Designing an antibody Fv against a HicB family antitoxin

The starting design was an antibody Fv that used both its heavy chain (HC) and its light chain (LC) to sit across strands, loops and helices of the target, a type II toxin-antitoxin system HicB family antitoxin from unclassified Syntrophobacterales. All structures and binding effects described here were computed, not measured.

Target sequence: MGQIYTALIRKSKLEYVAVCLELNITARGTDIADIETNLKNAIEVYLEDVKEHPETIVSPISTEELIEFLV

Starting design: VH: EVQLVESGGGLVQPGGSLRLSCAASGYPFSVNVLNWVRQAPGKGLEWMGWIEAYNSKTIYADSVKGRFTFSLDTSKSTAYLQMNSLRAEDTAVYYCAREEIVYRFLYWGQGTLVTVSS VL: DIQMTQSPSSLSASVGDRVTITCKASQNIDSYLAWYQQKPGKAPKALIYSASRLVSGVPYRFSGSGSGTDFTLTISSLQPEDFATYYCQQQGSYPPTFGQGTKVEIK

Co-folded model of the target and the binder:
Amino acid sequence: MGQIYTALIRKSKLEYVAVCLELNITARGTDIADIETNLKNAIEVYLEDVKEHPETIVSPISTEELIEFLV
Amino acid sequence: EVQLVESGGGLVQPGGSLRLSCAASGYPFSVNVLNWVRQAPGKGLEWMGWIEAYNSKTIYADSVKGRFTFSLDTSKSTAYLQMNSLRAEDTAVYYCAREEIVYRFLYWGQGTLVTVSS
Amino acid sequence: DIQMTQSPSSLSASVGDRVTITCKASQNIDSYLAWYQQKPGKAPKALIYSASRLVSGVPYRFSGSGSGTDFTLTISSLQPEDFATYYCQQQGSYPPTFGQGTKVEIK
């Protein structure tokens, strides 16, 4: 068991979209189960990538970015 | 600083093939979505599709489906557009664009020109 | 596919003029519309998303309005750097299609 991450999921007109609030990582999916899997995979890829490239660590989502995600 | 640089454009005959590159820097390439957009000379913009880096999932516009393939090399932070069976109507400047937040394309490369002459 | 039709195709204006460009969708796209500015030899630059939301750093003289099928980009007081071609783009349906563009030229 590792870190607990917080996701916001919404449906856009084209698809489901999600953001991980702590890592500012987004994903897309066709339904709730698909997007949960996709976001988990994106987080895993990011955590492996940051081990090799620590200079690319990102901040948690900003208020401005969160507003942009929700609209 | 986020940068995208397209390369590989040139003159090619109808029926030919060409591979374009989009070299990315300044962001975590492995978890971002990259879009391809083209613009015929004197014409408007045409969305061609996207590739989602972490899972290599793609969506293609019908105009290029079956002829064009998106791919990635995450170790080089580079995306590729393989174009096959080129036609005169594929003549365009080809852009890659990074999706900053879902459905927002804030970062674009300078474009690379592909000319397909018959 | 959703067709996006811009009006006018081109216009001539002077510095200080108020410029209005319209974009019409062939089907309802709610507010899933973006506006881009493109100068010759350059990539497009995003101005507006979600019909009326200004991209950070874009001057406040730019504004967008509309929903459903009818949308407007307004430049309240045209500046020399605003002479460019403007495109709308819908993101309400795949493929996300662009309008044909509106060229704003110096008078």

Numbering is sequential along each chain, and residues without an HC or LC label belong to the target. HC Pro28, HC Val31 and HC Tyr54 lay along the helical stretch from Asn38 to Tyr46. HC Trp50 and HC Glu99 met Arg28, while the third heavy-chain loop reached from Ser12 and Val17 across to Glu65, Glu68 and Phe69. The light chain touched Lys13, Leu14, Glu15 and Glu68. Each round modified the best design so far, the working design, and was compared with it.

Round 1 tried HC Pro28Thr + HC Val33Thr + LC Gln91Ser. The proline had rested on Tyr46 and Val58, while the valine grazed Arg28 and the glutamine grazed Leu14. The combination was predicted to be harmless but no improvement, and was dropped. HC Thr28 kept only Tyr46, and the other two positions remained marginal to the interface.

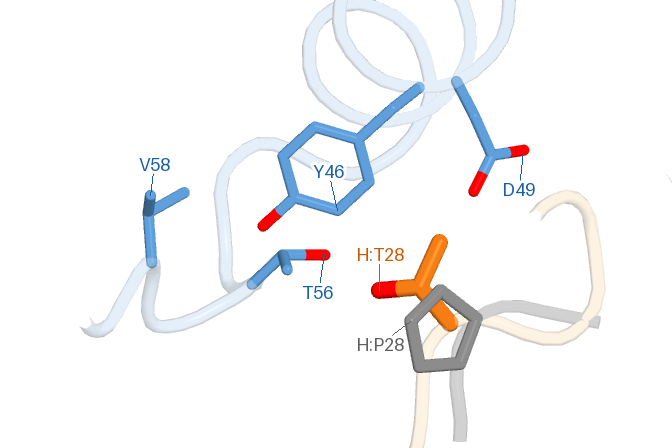
HC Pro28Thr near Tyr46 and Val58, with the old side chain gray, the new one orange and target residues blue. The close-ups each come from a single predicted structure, whose polar contacts are dashed; the text follows the consensus of the predictions, so the two can differ.

Round 2 made HC Glu100Arg, replacing a glutamate that sat close to the similarly charged Glu65. The modelled interaction got stronger, and this became the working design. The arginine lay against Glu65 and formed salt bridges with it and Glu68. Nearby contacts shifted too, but the likeliest explanation was that a positive charge turned repulsion from this acidic helix into attraction.

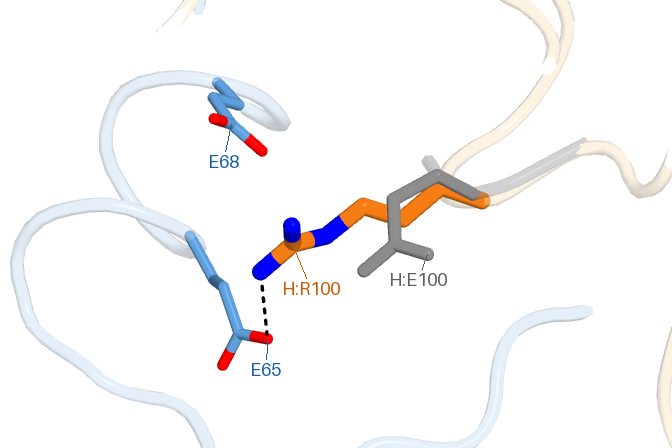
HC Glu100Arg beside Glu65 and Glu68.

Round 3 combined HC Glu52Asp + HC Ile101Glu + LC Gly92Gln. The glutamate had formed a salt bridge with Arg28, the isoleucine had leaned on Phe69, and the glycine had brushed Lys13 and Leu14. This variant ranked far worse and was discarded. It could not be placed reliably on the target, so its contacts were unknown. Putting a carboxylate against a phenyl ring on an acidic helix was a plausible cause, though either other substitution could have contributed.

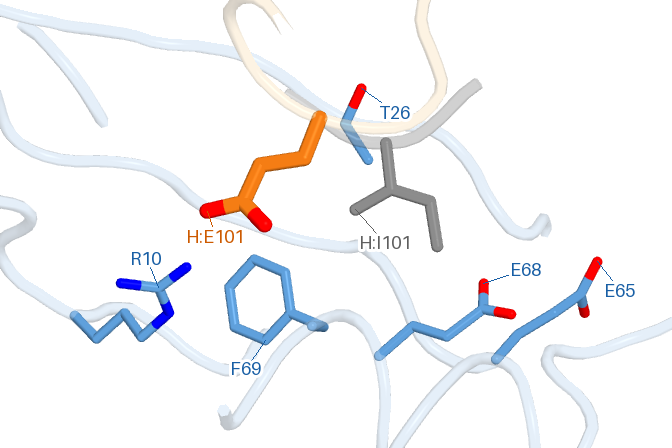
HC Ile101Glu, laid onto the earlier design's pose, near Glu65, Glu68 and Phe69.

In round 4, LC Arg53Tyr changed a residue that lay against Val71. The variant came out ahead in the prediction and was carried forward. The tyrosine touched the same valine, and the heavy chain adjusted, with HC Arg100 reaching Thr26 and HC Ile101 reaching Glu68. An aromatic ring probably covered the nonpolar valine better than a flexible, charged side chain had.

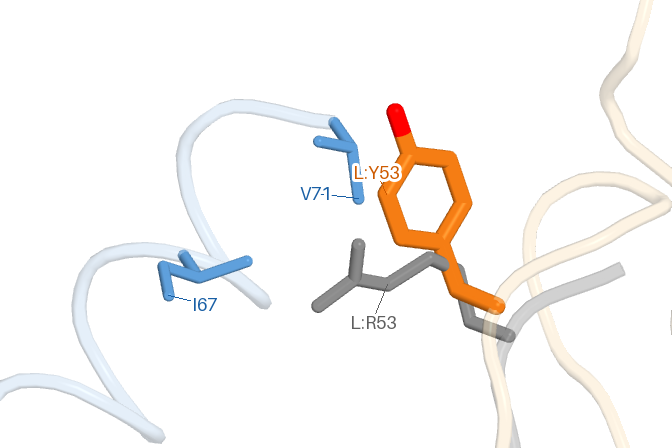
LC Arg53Tyr beside Ile67 and Val71.

Round 5 tested HC Pro28Asn, where the proline now touched Tyr46. The ranking hardly moved, and proline stayed. The asparagine kept Tyr46 and added hydrogen bonds to Asp49 and Thr56. Those bonds may only have repaid the cost of taking polar groups out of water.

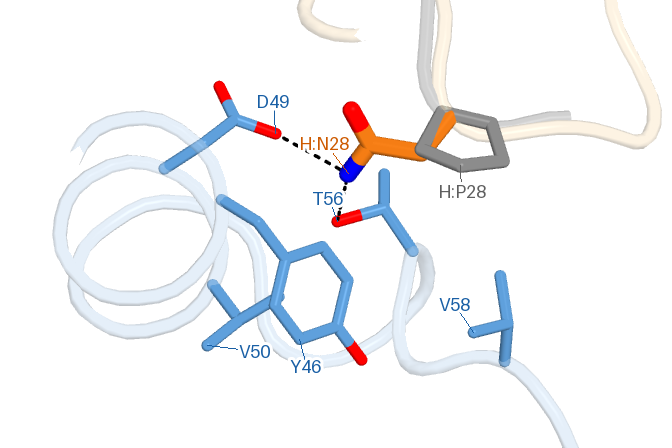
HC Pro28Asn among Tyr46, Asp49 and Thr56.

Round 6 used LC Tyr53Phe to remove the hydroxyl from the ring resting on Val71. Predicted binding was about the same, so the working design kept tyrosine. Phenylalanine made the same contact, suggesting that the ring mattered more than the hydroxyl.

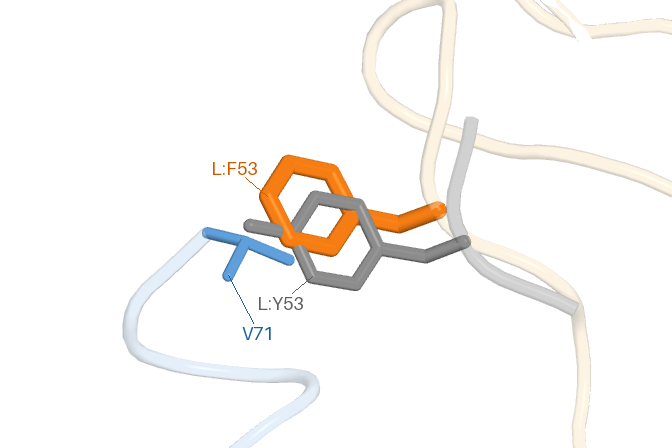
LC Tyr53Phe next to Val71.

Round 7, HC Tyr103Gly, took away a side chain that lay on Leu14. The substitution was predicted to be harmless, though with nothing gained it was not adopted. Glycine made no lasting contact, but HC Val102 and LC Tyr94 settled against Leu14, perhaps compensating for the missing ring.

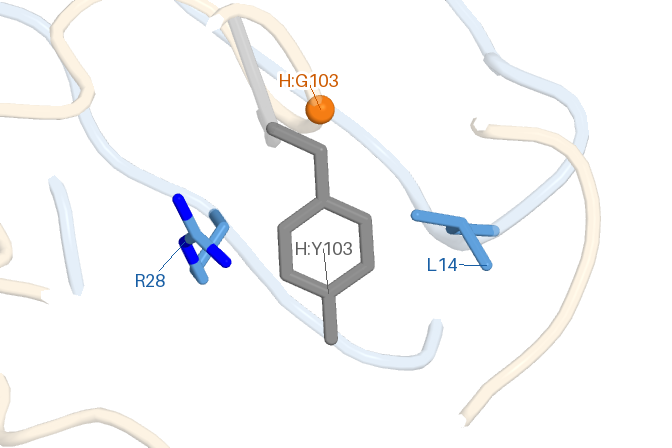
HC Tyr103Gly near Leu14 and Arg28.

Round 8 introduced LC Pro96Trp where the proline had no consistent contact with the target. This variant was predicted to bind better and became the working design. The tryptophan reached Leu14, while HC Val102 regained Val17 and HC Tyr103 regained Ser12, although HC Arg100 lost some contacts. The large indole probably filled space beside the leucine that proline had left open.

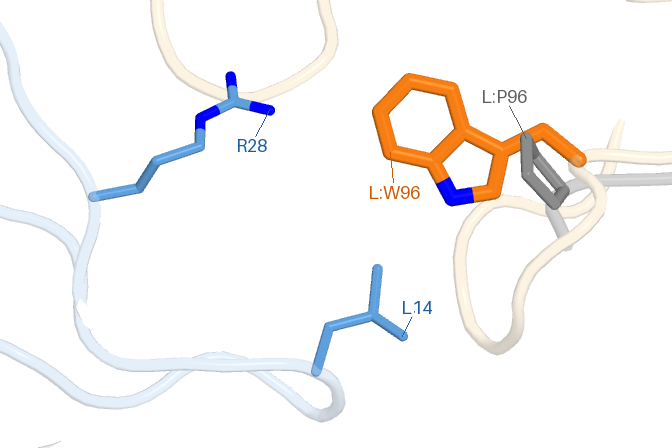
LC Pro96Trp near Leu14 and Arg28.

Round 9 brought together HC Val33Trp + HC Ile101Trp + HC Val102Asp. HC Val33 had touched Arg28; HC Ile101 had touched Glu65, Glu68 and Phe69; and HC Val102 had touched Val17 and Phe69. The modelled interaction got weaker, and the set was rejected. Both tryptophans spread over more of the target, and the aspartate paired with Arg10 and hydrogen-bonded to Ser12. However, HC Ser30 let go of Asp49 and HC Tyr54 left Asn38. Added bulk may have shifted the binder, or burying a charge may have been costly.

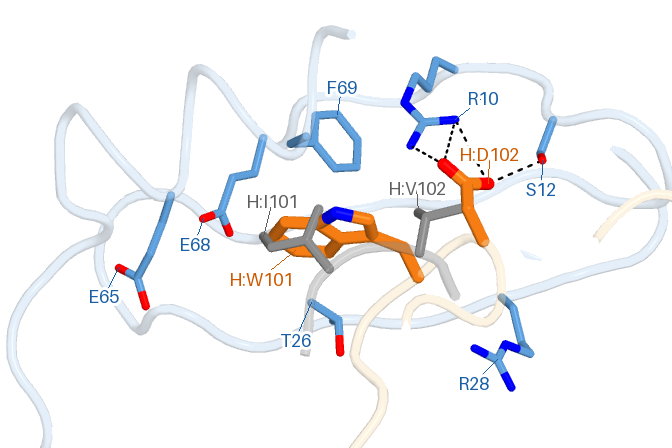
HC Ile101Trp + HC Val102Asp near Arg10, Ser12, Thr26 and Phe69, with the old binder laid onto the new pose.

Round 10 tried HC Ser30Asn + HC Val31Asn + LC Tyr94Met. The serine had hydrogen-bonded to Asp49, the valine had nestled among Ile25, Ala42, Val45 and Tyr46, and the tyrosine had covered Leu14. The variant came out far behind in the prediction and was set aside. HC Asn30 touched Val45 and Asp49 without the hydrogen bond. HC Asn31 kept Ile25 but left the helix to bond with the backbone of Asn24 and Thr26, and the methionine scarcely reached Leu14. Lost nonpolar packing was a likely cause, though no single substitution could be blamed.

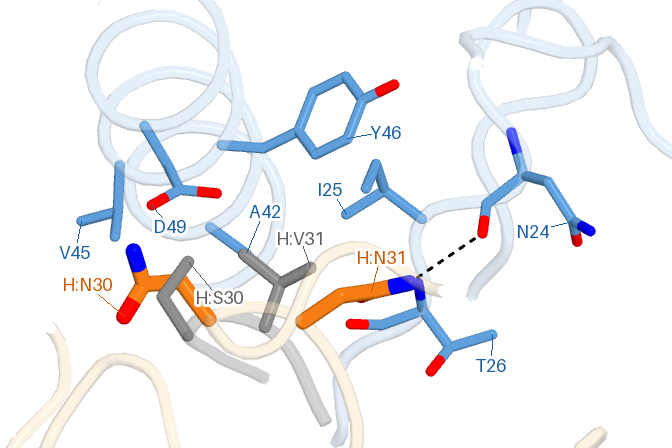
HC Ser30Asn + HC Val31Asn near Ile25, Ala42, Val45, Tyr46 and Asp49.

In round 11, LC Ser50Ala altered a serine that touched Val71 and hydrogen-bonded to its backbone. The prediction was essentially level, and serine remained. Alanine preserved the packing without the bond, which therefore seemed to contribute little.

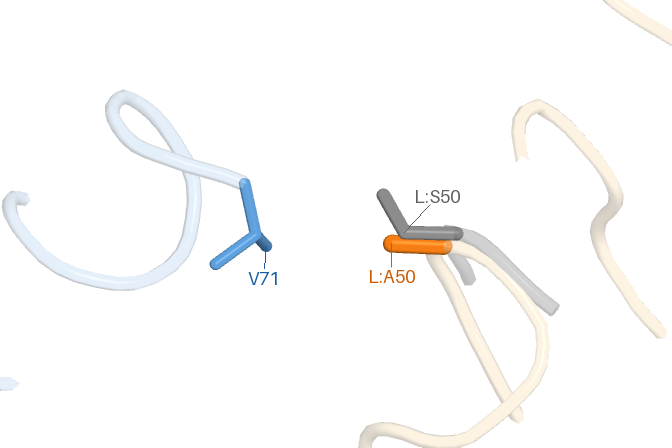
LC Ser50Ala next to Val71.

Round 12 made HC Tyr54Met + LC Ser50Asn + LC Tyr53Asn. The heavy-chain tyrosine had stretched along Asn38, Asn41, Ala42 and Val45, bonding to the Asn38 backbone, and both light-chain residues had held Val71. Together the substitutions were predicted to be harmful, and none was kept. Methionine lost Asn38, LC Asn50 touched Val71 without a hydrogen bond, and LC Asn53 only skimmed it. Giving up the broad surface of either ring could have explained the decline.

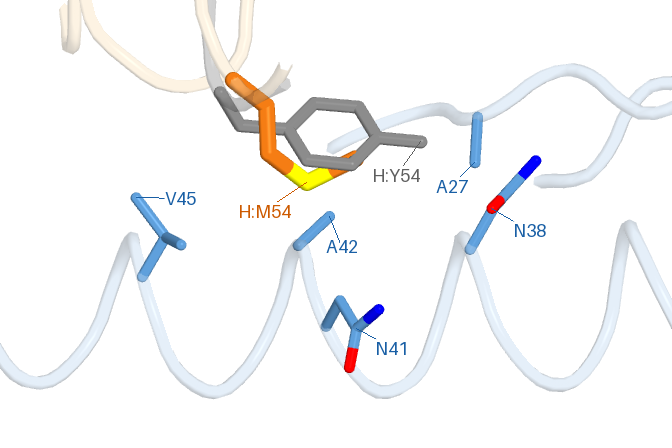
HC Tyr54Met alongside Asn38, Asn41, Ala42 and Val45.

Round 13 tested HC Ser30Tyr + LC Asp30Glu + LC Ser93Gly. The heavy-chain serine had bonded to Asp49, while the light-chain residues lightly touched Lys13 and Leu14, respectively. The variant ranked worse, leaving the working design in place. The tyrosine lay on Val45 and Asp49, the glutamate pressed against Lys13, and the glycine stayed peripheral. Meanwhile HC Val31 lost Ala42 and Val45, so the bulky new neighbor may have pried it from the helix.

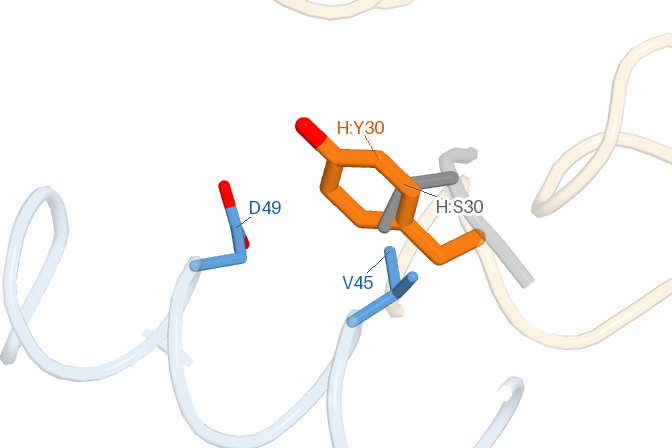
HC Ser30Tyr beside Val45 and Asp49.

Round 14 returned to LC Tyr53Phe, with the tyrosine still on Val71 but LC Trp96 now present. Again predicted binding was about unchanged, and tyrosine was retained. Phenylalanine held Val71, while HC Ile101 and HC Arg104 lost their packing against Glu68 at no evident cost.

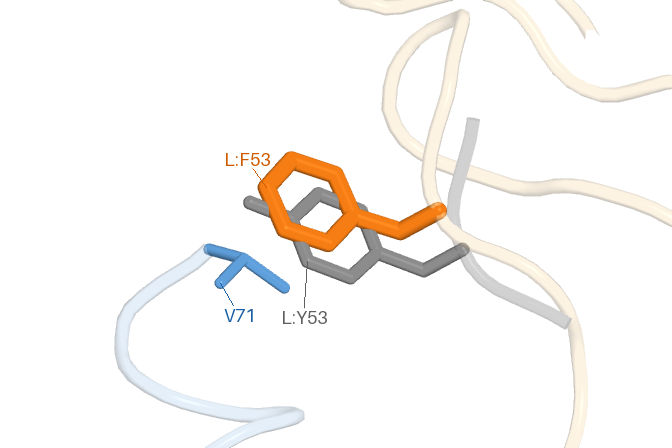
LC Tyr53Phe shown with Val71.

Round 15 combined HC Val33Thr + HC Ile101Leu + HC Phe105Leu. The valine had rested on Arg28 and the isoleucine on Glu65, Glu68 and Phe69, while the phenylalanine had no stable target contact. The set was predicted to be helpful and was adopted. Threonine only grazed Arg28, HC Leu101 kept the same partners, and HC Leu105 stayed off the target. These contacts did not explain the gain, and no one substitution could be credited.

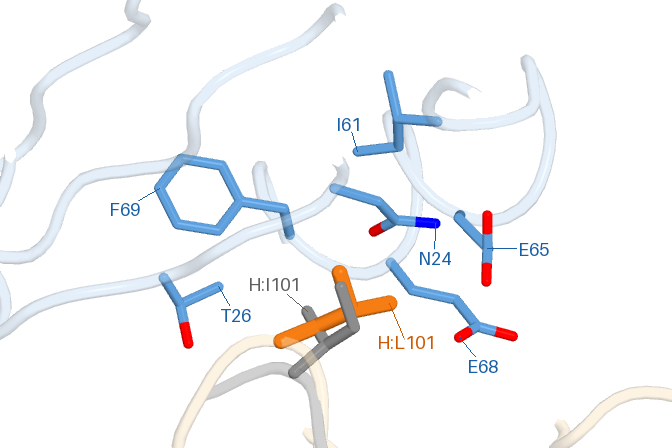
HC Ile101Leu near Glu65, Glu68 and Phe69.

That variant was the best overall, carrying HC Val33Thr + HC Glu100Arg + HC Ile101Leu + HC Phe105Leu + LC Arg53Tyr + LC Pro96Trp. It was predicted to bind far better than the starting design, and its interface was modelled with confidence.

Final design: VH: EVQLVESGGGLVQPGGSLRLSCAASGYPFSVNTLNWVRQAPGKGLEWMGWIEAYNSKTIYADSVKGRFTFSLDTSKSTAYLQMNSLRAEDTAVYYCARERLVYRLLYWGQGTLVTVSS VL: DIQMTQSPSSLSASVGDRVTITCKASQNIDSYLAWYQQKPGKAPKALIYSASYLVSGVPYRFSGSGSGTDFTLTISSLQPEDFATYYCQQQGSYPWTFGQGTKVEIK

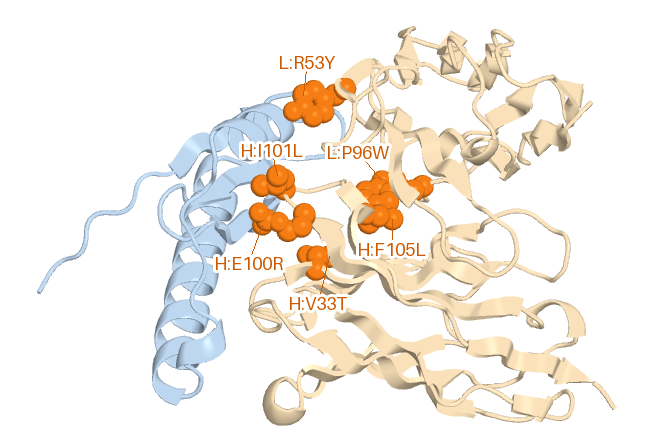
The final complex, with the target pale blue, the binder pale orange and side chains that differ from the start as orange spheres.

Against this target, the predictions most clearly favored a positive side chain at HC 100 facing Glu65 and Glu68, an aromatic ring at LC 53 over Val71, and tryptophan at LC 96 against Leu14. Less directly, combined substitutions pointed to a compact nonpolar residue at HC 31, a small neighbor at HC 30, aliphatic residues at HC 101 and HC 102, and tyrosines at HC 54 and LC 94. HC Trp50 and HC Glu99 held Arg28 in the final model but were never varied, whereas HC 28, HC 103 and LC 50 tolerated the single substitutions tried.

The predictions disfavored negative charge facing the acidic helix, along with combinations that put polar groups on nonpolar patches or added bulk where the fit was already close. Extra hydrogen bonds or contacts alone did not ensure better predicted binding.